# Reading an Antibody Interface on a BrnT Family Toxin

A single leucine stands out on this target: it sits on a helix whose neighboring side chains are almost all charged or polar, and it offers a binder a small greasy foothold among them. The target is a BrnT family toxin from an Acidobacteriota bacterium. BrnT proteins are the toxin halves of bacterial toxin–antitoxin pairs. The binder is an antibody Fv made of two chains, VH and VL, each numbered here sequentially from its first residue.

Target sequence: MKDVVWNSLKNRSNNSKHGIFFEEASEVFFDLLSLTVTDDKHSWEEKRFITIEETSHGKLIVVFHLETESEIRIFSARKPTKSERLNYEER

Starting binder: VH: QVQLTESGPGLVAPSQSLSITCTVSGFSLSRNEVHWVRQPPGKGLEWLVVIDDEDTKLYNSALKSRLSISKDNSKSQVFLKMNSLQTDDTAMYYCARDISTIYWGQGTTLTVSS VL: DIELTQSPATLSVTPGDSVSLSCRASQSVSFGLHWYQQKSHESPRLLIKYASRRASGIPSRFSGSGSGTDFTLSINSVETEDFGMYFCQQDFGAPLTFGGGTKLEIK

Co-folded model of the target and the binder:
């Protein structure tokens, strides 16, 4: 299993902006059914991924991350939009 | 393999300035933060500063007037500078990637001798 | 600054004993508390991140608990390689701070 990691400054900023600590967001990587897609808008500059999944308490969140062979790096997390929630619920 | 290696002058006179370099491999400074931490002989650890992937910097406020940090992503190097050295700045100096996630250099010793 | 107070300063034990090390924060750090081991002449080694999550490669005899201001590192059945210094560290507030350490030594 890959280690889930993040920059401490981004974690603080993400909680201030979105009300989500990356500790909570990291829970989405324990679910084998998570939806993960490439962030095509930014992928030509760097490889980015988006995972949409529920936390251990049933809260649906959108997590932005990078990956290496050994690590998943979270750099943003937020609540889903209505469209994102609908897409998750249909699949 | 993730590796961090510190290099510095070893011995410096009081009132002079320190310049130490952290050379990294196995990860990119364009995606990772690097911390500097020091440890006086026989004592605990003191966090100094972090620089993140976007060049955002946060300094230990007690030392901020004497510290600066910069990096060169293309050389995979992070630079720490500290002015107005005193004997109590004698310590092992470490660089570390993502302090809570755990890659530390082996450290470099600085002795400030009057 | 958020002060981290570790106790006891020194723990003398025999291999096979189980021990608990305490870290108390001067104000809440939520779950932003991490535990390190440091042996003589070595860099710190992360054991536990975010109060209770073992770092990769850390033996299961190490466990962490707590939140807010009171945190515990537990070592079940101490092994000879476990002797050394143990530090807690918080990254919830700036500046990032470390506790003063607990020395685990052979009785």
């Amino acid at each position: 299993m890959k280690d889930v990691v993040w920059n401490s400054l981004k974690n603080r900023s993400n909680n201030s902006k979105h009300g989500i600590f990356f500790e909570e967001a990291s829970e989405v990587f324990f679910d084998l059914l998570s939806l993960t897609v490439t962030d095509d808008k930014h992928s030509w500059e760097e490889k980015r991924f988006i995972t949409i999944e529920e936390t251990s308490h049933g809260k649906l969140i959108v997590v932005f991350h990078l990956e290496t062979e050994s690590e998943i790096r979270i750099f943003s997390a937020r609540k889903p939009t209505k469209s994102e929630r609908l897409n998750y619920e249909e699949r | 393999q993730v590796q961090l290696t510190e290099s510095g002058p070893g011995l410096v006179a009081p009132s002079q300035s320190l310049s130490i370099t952290c050379t990294v491999s196995g990860f990119s400074l364009s995606r990772n933060e690097v911390h500097w931490v020091r440890q006086p002989p026989g004592k605990g650890l003191e966090w100094l500063v972090v620089i993140d992937d976007e060049d955002t910097k946060l300094y230990n406020s007690a030392l901020k007037s004497r510290l600066s940090i910069s990096k060169d992503n293309s050389k995979s190097q992070v630079f720490l500078k500290m002015n107005s050295l005193q004997t109590d700045d004698t310590a092992m100096y470490y660089c570390a990637r993502d302090i809570s996630t755990i890659y530390w250099g082996q450290g470099t010793t600085l002795t400030v001798s009057s | 600054d958020i002060e981290l107070t570790q106790s006891p300063a020194t723990l003398s034990v025999t291999p096979g004993d189980s021990v608990s090390l305490s870290c108390r924060a001067s104000q809440s750090v939520s779950f932003g508390l991490h535990w390190y081991q440091q042996k003589s002449h070595e860099s710190p080694r992360l054991l536990i991140k975010y109060a209770s999550r073992r770092a990769s490669g850390i033996p299961s005899r190490f466990s962490g608990s707590g939140s807010g201001t009171d945190f515990t590192l537990s070592i079940n059945s101490v092994e000879t390689e476990d002797f050394g210094m143990y530090f807690c560290q918080q990254d919830f507030g700036a500046p990032l701070t470390f506790g003063g350490g607990t020395k685990l030594e052979i009785k």

The leucine is Leu9. In the starting model, VH residues Val50, Thr56 and Leu58 surrounded it. Around that foothold the contacts were mostly polar: VH Glu33 bonded to Ser8, VH Asp53 paired with Lys10, VH Arg31 with Glu46, and VH Asp98 with Arg73. VL covered the other flank, with Tyr50 on Trp6 and Phe92 against Phe21.

Each candidate below carried one or two swaps and was compared with the parent, meaning the best design up to that point. Structures and outcomes alike were computed, not measured, so every effect on binding is a prediction.

1. The first candidate combined p.Tyr103Phe in CDR-H3 of VH with p.Asp91Trp in CDR-L3 of VL. In the parent, Tyr103 only grazed the target's Glu71, and Asp91 only grazed Ser8. With p.Tyr103Phe and p.Asp91Trp, this binder was predicted to grip the target about the same, so the parent stayed. Phe103 had no lasting contact, while Trp91 bonded to Ser8, lay against Ser8, Leu9 and Arg12, and made a hydrogen bond to Arg12 through its backbone. VH Arg31 meanwhile lost its contact with Leu66, which may have offset the gain.

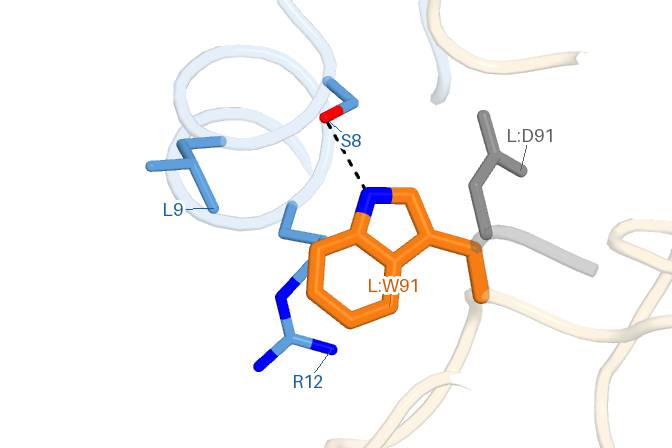
Close-up of VL p.Asp91Trp, with the old side chain in gray, the new one in orange, and target residues Ser8, Leu9 and Arg12 in blue. Dashes in these pictures mark polar contacts in a single prediction; the text follows the consensus of the predictions, so the two can differ.

2. The next swap was p.Tyr50Thr in CDR-L2 of VL. Tyr50 had bonded to Trp6 and rested against both Trp6 and Glu23. In silico, p.Tyr50Thr was not expected to alter affinity for the target, and the parent stayed. Thr50 kept some contact with Trp6 but lost the hydrogen bond and Glu23. New contacts from VH Asp52 to Leu9 and from VL Arg53 to Phe30 may have made up the difference.

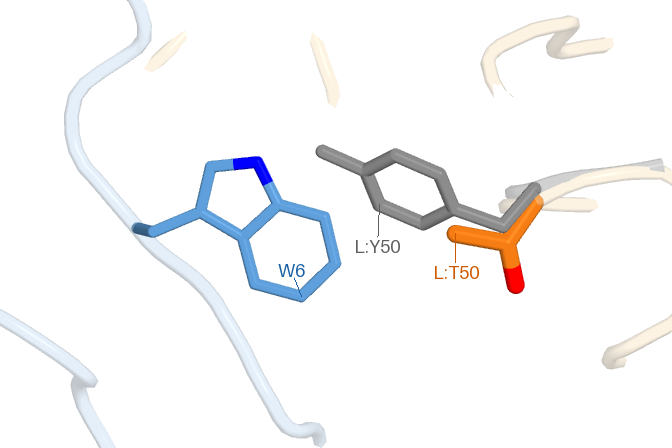
Close-up of VL p.Tyr50Thr near target residue Trp6, with the old binder laid onto the new pose.

3. In CDR-L3 of VL, p.Leu96Tyr replaced a residue that had no lasting contact with the target. The p.Leu96Tyr variant showed better predicted binding and became the new parent. Tyr96 bonded to Ser8 and lay against it. Elsewhere, the backbone of VH Arg31 gained a hydrogen bond to Asn7, and VH Asp52 met Leu9. A likely reason is that tyrosine brings both an aromatic ring and a polar hydroxyl to a polar patch where leucine could offer neither.

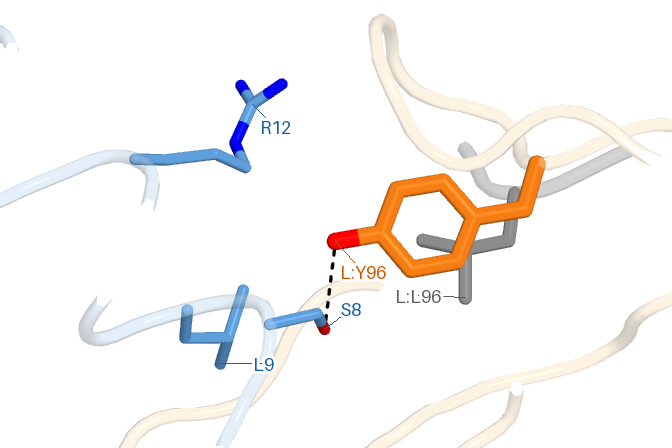
Close-up of VL p.Leu96Tyr, with target residues Ser8, Leu9 and Arg12.

4. The swap p.Glu33Thr fell in CDR-H1 of VH. Glu33 was heavily engaged: its side chain bonded to Ser8 and to the backbone of Ser8 and Leu9, its own backbone bonded to Asn7, and it lay against Asn7 and Ser8. It seemed that p.Glu33Thr, placed in the parent, was unfavorable to predicted binding, and it was dropped. Thr33 made only slight contact with Asn7 and Ser8, and the hydrogen bond from VH Asn32 to Arg73 was lost as well. Threonine is shorter and uncharged, so it probably could not replace glutamate's bonds.

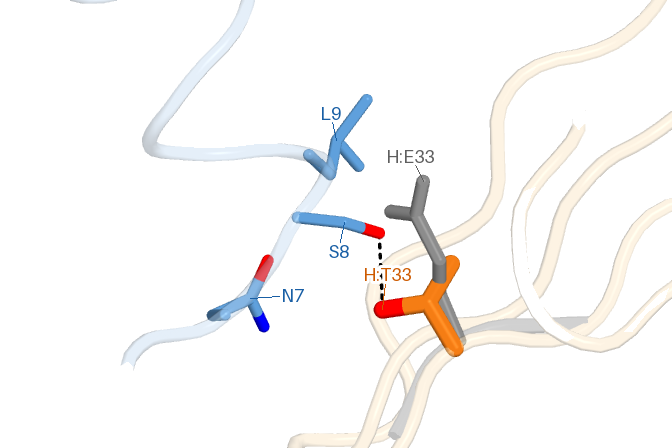
Close-up of VH p.Glu33Thr near target residues Asn7, Ser8 and Leu9, with the old binder laid onto the new pose.

5. In CDR-H2 of VH, p.Asp52Leu replaced an acid that rested against Leu9. Due to p.Asp52Leu, the interaction was predicted to be severely undermined, and the parent stayed. The model did not settle on a trustworthy placement, so no new contacts can be read from it. Greasy leucine beside Leu9 might have looked like a natural match. One possible reason it failed is the loss of a negative charge near the basic Lys10, but the contacts do not settle the matter.

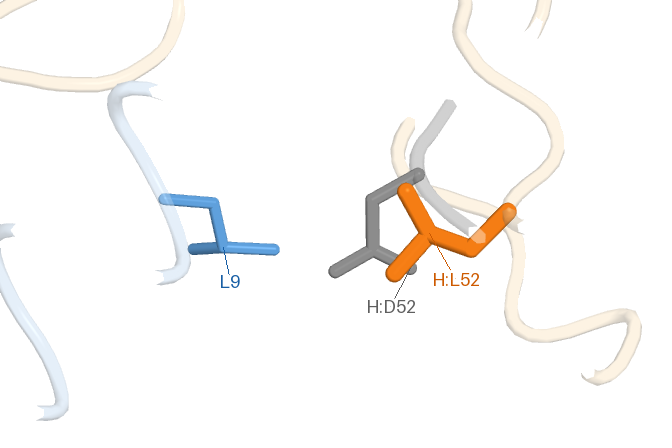
Close-up of VH p.Asp52Leu, with target residue Leu9.

6. The swap p.Asn32Asp, in CDR-H1 of VH, changed a residue that had bonded to Arg73. With p.Asn32Asp, this binder was predicted to grip the target about the same, and the parent was kept. Asp32 came only lightly near Asn7 and Arg73, while VH Arg31 moved against Arg73. The lost hydrogen bond apparently cost little, perhaps because other residues still held Arg73.

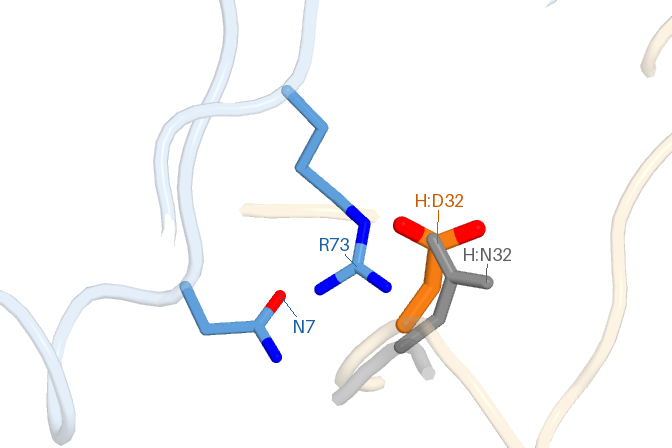
Close-up of VH p.Asn32Asp, with target residues Asn7 and Arg73.

7. In CDR-L3 of VL, p.Phe92Gly removed a large aromatic side chain that had rested against Phe21. The backbone of Phe92 also bonded to Arg12. In silico, p.Phe92Gly was expected to raise affinity for the target, and it became the new parent. Gly92 kept the backbone bond to Arg12 and gave up the contact with Phe21. The likely lesson is one of size: the bulky ring may have crowded this spot more than it helped.

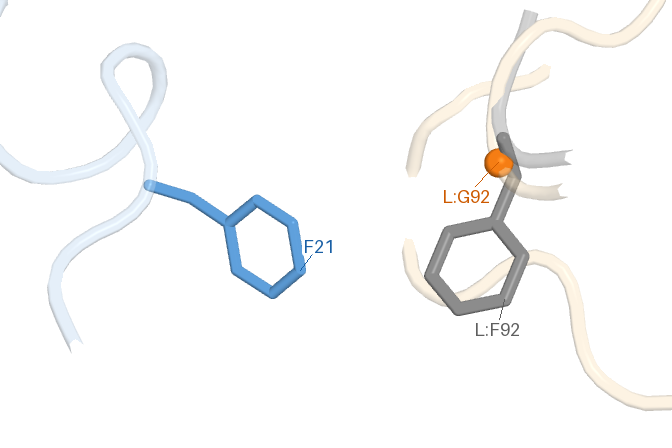
Close-up of VL p.Phe92Gly, with target residue Phe21.

8. This candidate paired p.Arg31Gly in CDR-H1 with p.Asp53Thr in CDR-H2, both in VH. Arg31 had formed a salt bridge with Glu46, rested against Leu66 and bonded to Asn7 through its backbone. Asp53 had bonded to Asn7 and formed a salt bridge with Lys10. The p.Arg31Gly and p.Asp53Thr variant showed far poorer predicted binding and was set aside. Gly31 kept only the backbone bond, and Thr53 merely rested against Lys10. Losing two salt bridges at once is a plausible cause, but the pair cannot be divided into separate effects.

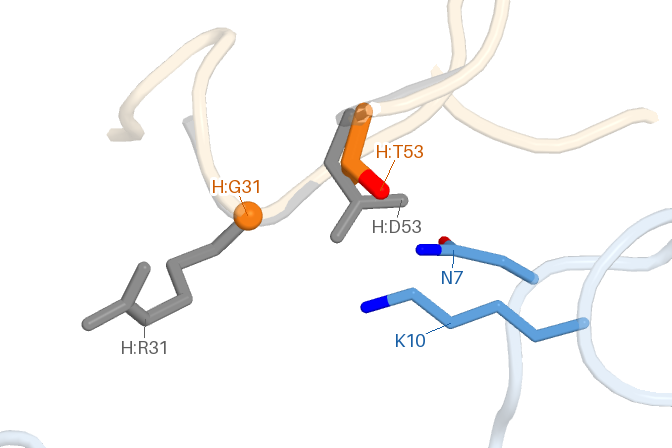
Close-up of VH p.Arg31Gly and p.Asp53Thr near target residues Asn7 and Lys10, with the old binder laid onto the new pose.

9. The swap p.Asp98Tyr, in CDR-H3 of VH, replaced an acid that formed a salt bridge with Arg73. It seemed that p.Asp98Tyr, placed in the parent, was unfavorable to predicted binding, and the parent stayed. Tyr98 brushed Val5, Trp6 and Arg73 without a firm hold on any of them. Tyrosine carries no negative charge to pair with the arginine, which probably explains the loss.

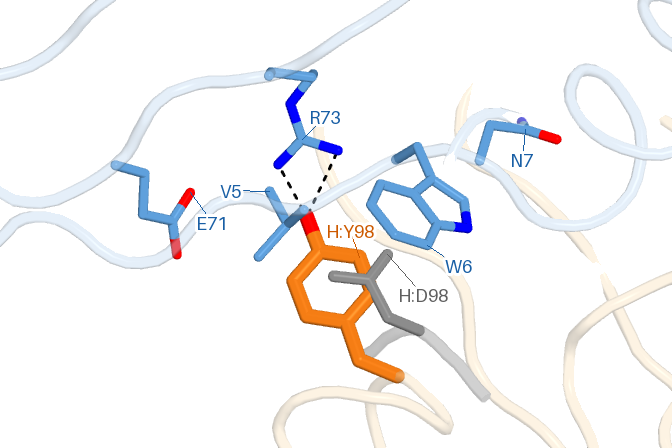
Close-up of VH p.Asp98Tyr, with target residues Val5, Trp6, Asn7, Glu71 and Arg73.

10. Position 33 of VH was changed again, this time by p.Glu33Ser. The glutamate's side chain still bonded to Ser8 and its backbone, and its own backbone bonded to Asn7. Due to p.Glu33Ser, the interaction was predicted to be severely undermined, and the swap was not kept. Ser33 retained the backbone bond and contact with Asn7 but lost every bond to Ser8. As with threonine, the side chain was probably too short and lacked the charge to do glutamate's work.

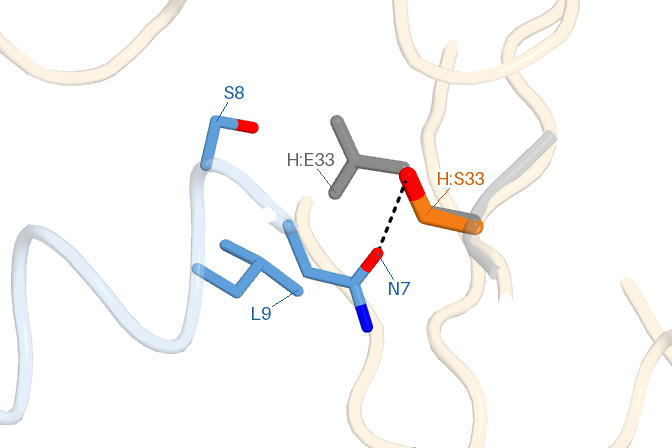
Close-up of VH p.Glu33Ser, with target residues Asn7, Ser8 and Leu9.

11. At position 32 of VH, p.Asn32Val replaced the asparagine that bonded to Arg73. With p.Asn32Val, this binder was predicted to grip the target about the same, and the parent stayed. Val32 rested against Arg73 without a hydrogen bond, and VL Tyr96 lost its contact with Arg12. Since an acid was also tolerated here, the position seems undemanding.

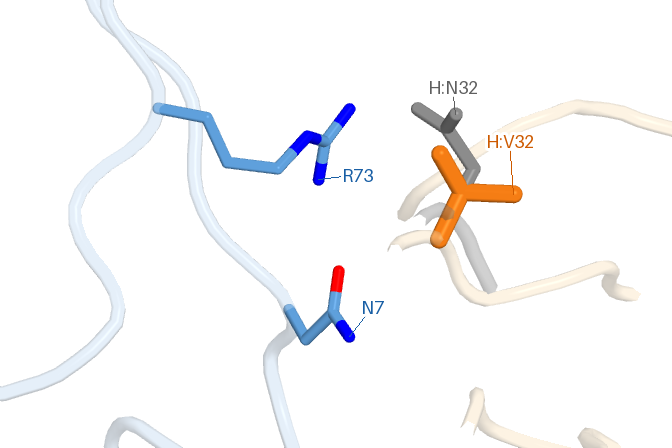
Close-up of VH p.Asn32Val, with target residues Asn7 and Arg73.

12. In VL, p.Tyr96Leu put back the starting residue at position 96. Tyr96 had bonded to Ser8 and rested against Ser8 and Arg12. In silico, p.Tyr96Leu was expected to lower affinity for the target by a large margin, and it was rejected. Leu96 had no lasting contact. Leucine has no polar group to bond with Ser8, which fits the result of the opposite swap earlier.

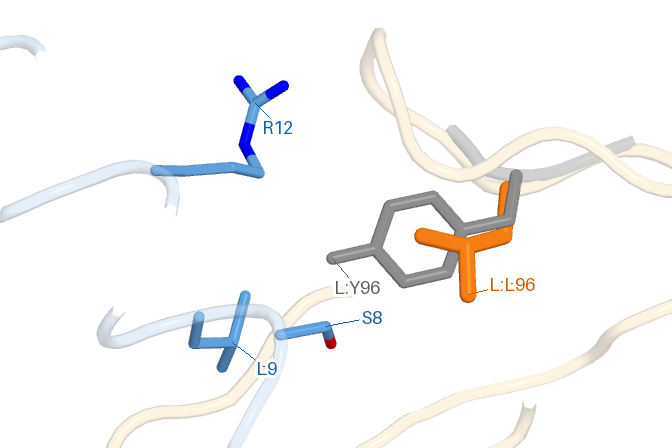
Close-up of VL p.Tyr96Leu, with target residues Ser8, Leu9 and Arg12.

13. The swap p.Asp91Val, in CDR-L3 of VL, replaced an acid that only lightly touched Ser8 and Arg12. The p.Asp91Val variant showed far poorer predicted binding, and the parent stayed. Its modeled placement was too uncertain to interpret. Such slight contacts in the parent do not explain so large a drop.

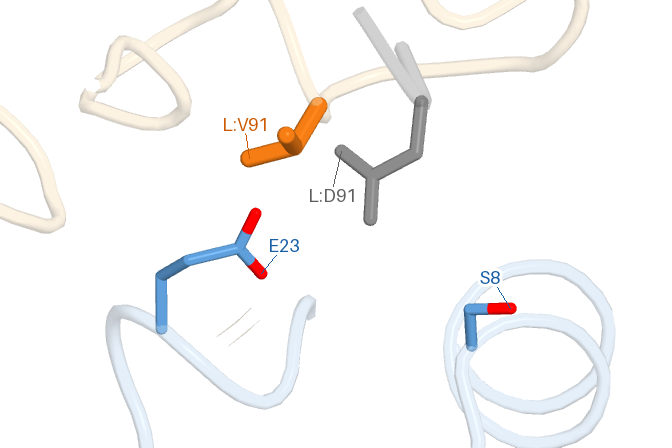
Close-up of VL p.Asp91Val, with target residues Ser8 and Glu23.

14. This candidate joined p.Asp98Glu and p.Ser100Asn, both in CDR-H3 of VH. Asp98 held Arg73 in a salt bridge, and Ser100 had no lasting contact. It seemed that p.Asp98Glu and p.Ser100Asn, placed together in the parent, were favorable to predicted binding, and the pair was carried forward. Glu98 kept the salt bridge, and Asn100 reached Val5 and Trp6. Nearby, VH Thr101 met Asp3 and VH Arg31 engaged Arg73, while VH Arg97 lost its salt bridge with Glu71 and VH Asp53 its bond to Asn7. The new contacts may outweigh the lost ones, but neither swap can be credited alone.

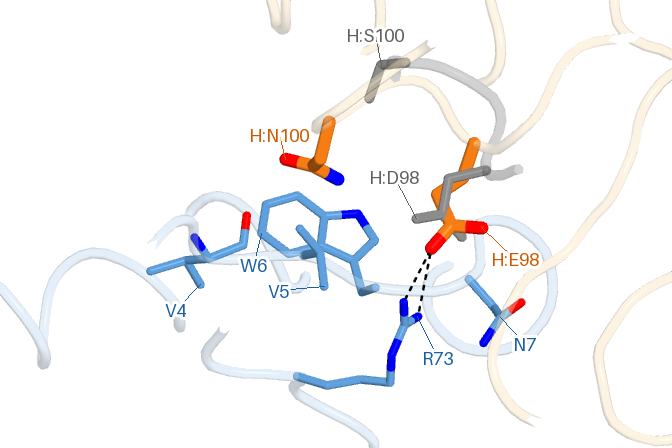
Close-up of VH p.Asp98Glu and p.Ser100Asn, with target residues Val4, Val5, Trp6, Asn7 and Arg73.

15. Two CDR-L3 swaps in VL came together here, p.Gly92Tyr and p.Pro95Ser. Gly92 bonded to Arg12 through its backbone, and Pro95 had no lasting contact. Due to p.Gly92Tyr and p.Pro95Ser, the interaction was predicted to be severely undermined, and the parent stayed. Tyr92 rested against Phe21 but lost the bond to Arg12, Ser95 touched nothing, and VH Asn100 lost Val5 and Trp6. Renewed bulk at position 92 is a plausible cause, though the serine's share is unknown.

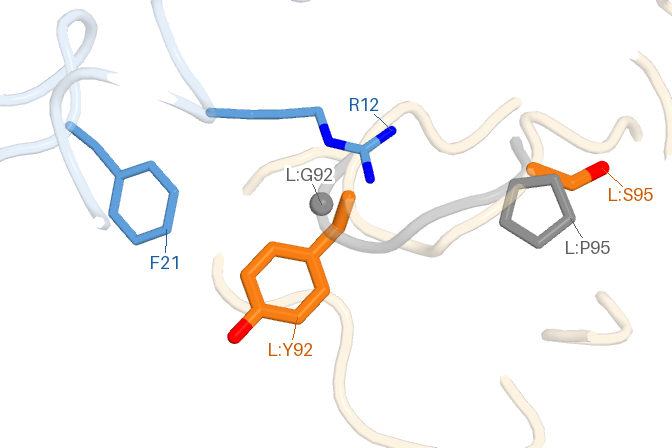
Close-up of VL p.Gly92Tyr and p.Pro95Ser, with target residues Arg12 and Phe21.

16. In VL, p.Asp91Glu lengthened the acid that lightly touched Ser8 and Arg12. With p.Asp91Glu, this binder was predicted to grip the target far worse, and the parent was kept. Glu91 rested against Ser8, and VH Glu33 gained a bond to the backbone of Leu9, but VH Arg31 lost Arg73 and VH Thr101 lost Asp3. The charge was unchanged, so charge cannot be the reason. Nor is size a full answer, since tryptophan had been tolerated here in an earlier parent.

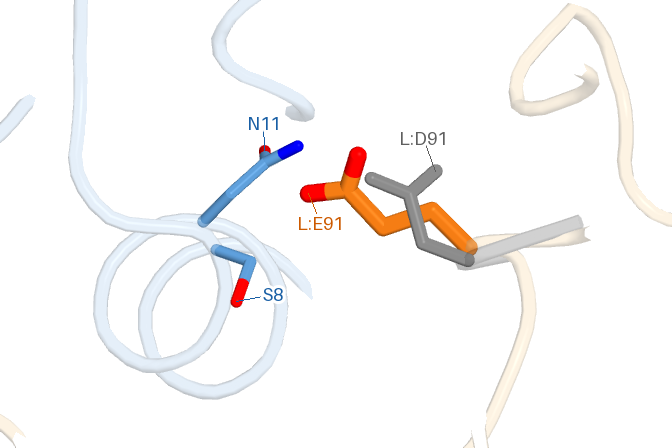
Close-up of VL p.Asp91Glu, with target residues Ser8 and Asn11.

The best design overall was therefore the parent from candidate 14, carrying Glu98 and Asn100 in VH and Gly92 and Tyr96 in VL. It was predicted to bind far better than the starting binder, with moderate confidence in its modeled interface.

Best design: VH: QVQLTESGPGLVAPSQSLSITCTVSGFSLSRNEVHWVRQPPGKGLEWLVVIDDEDTKLYNSALKSRLSISKDNSKSQVFLKMNSLQTDDTAMYYCAREINTIYWGQGTTLTVSS VL: DIELTQSPATLSVTPGDSVSLSCRASQSVSFGLHWYQQKSHESPRLLIKYASRRASGIPSRFSGSGSGTDFTLSINSVETEDFGMYFCQQDGGAPYTFGGGTKLEIK

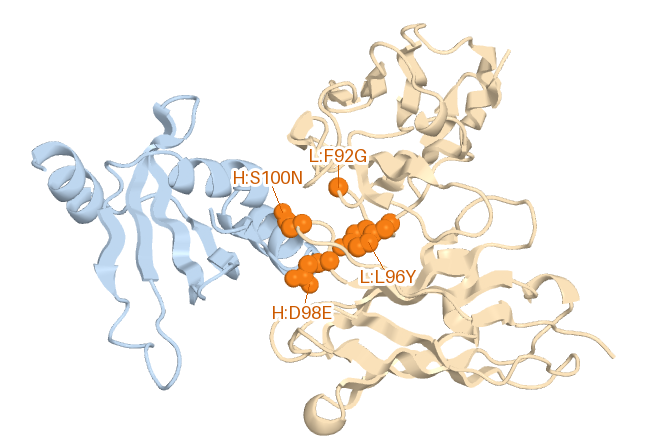
The whole complex of the best design, with the target in pale blue, the binder in pale orange, and the side chains that differ from the start shown as orange spheres.

Taken together, the predictions favor a binder that answers this target's polar and charged surface in kind while keeping a greasy cradle around Leu9. VH Val50, Thr56 and Leu58 formed that cradle, though none of them was tested. At VH position 33 the predictions favor glutamate, whose side chain reaches Ser8; the short threonine and serine both fared worse. At VH position 98 they favor an acid facing Arg73. Aspartate and glutamate both kept that salt bridge and tyrosine did not, though glutamate's own merit is uncertain because it arrived with Asn100. VH Arg31 and Asp53 are best kept, as a pair, for Glu46 and Lys10.

On VL, position 96 calls for tyrosine, which is both aromatic and able to bond with Ser8; leucine was predicted to be poorer in both directions of the exchange. Position 92 appears to want a small residue such as glycine, with bulky aromatic rings best avoided. Aspartate is the safer choice at VL position 91 and VH position 52, although the contacts do not fully explain why. VH position 32 and VL position 50 look more forgiving, which leaves them freer for other design needs.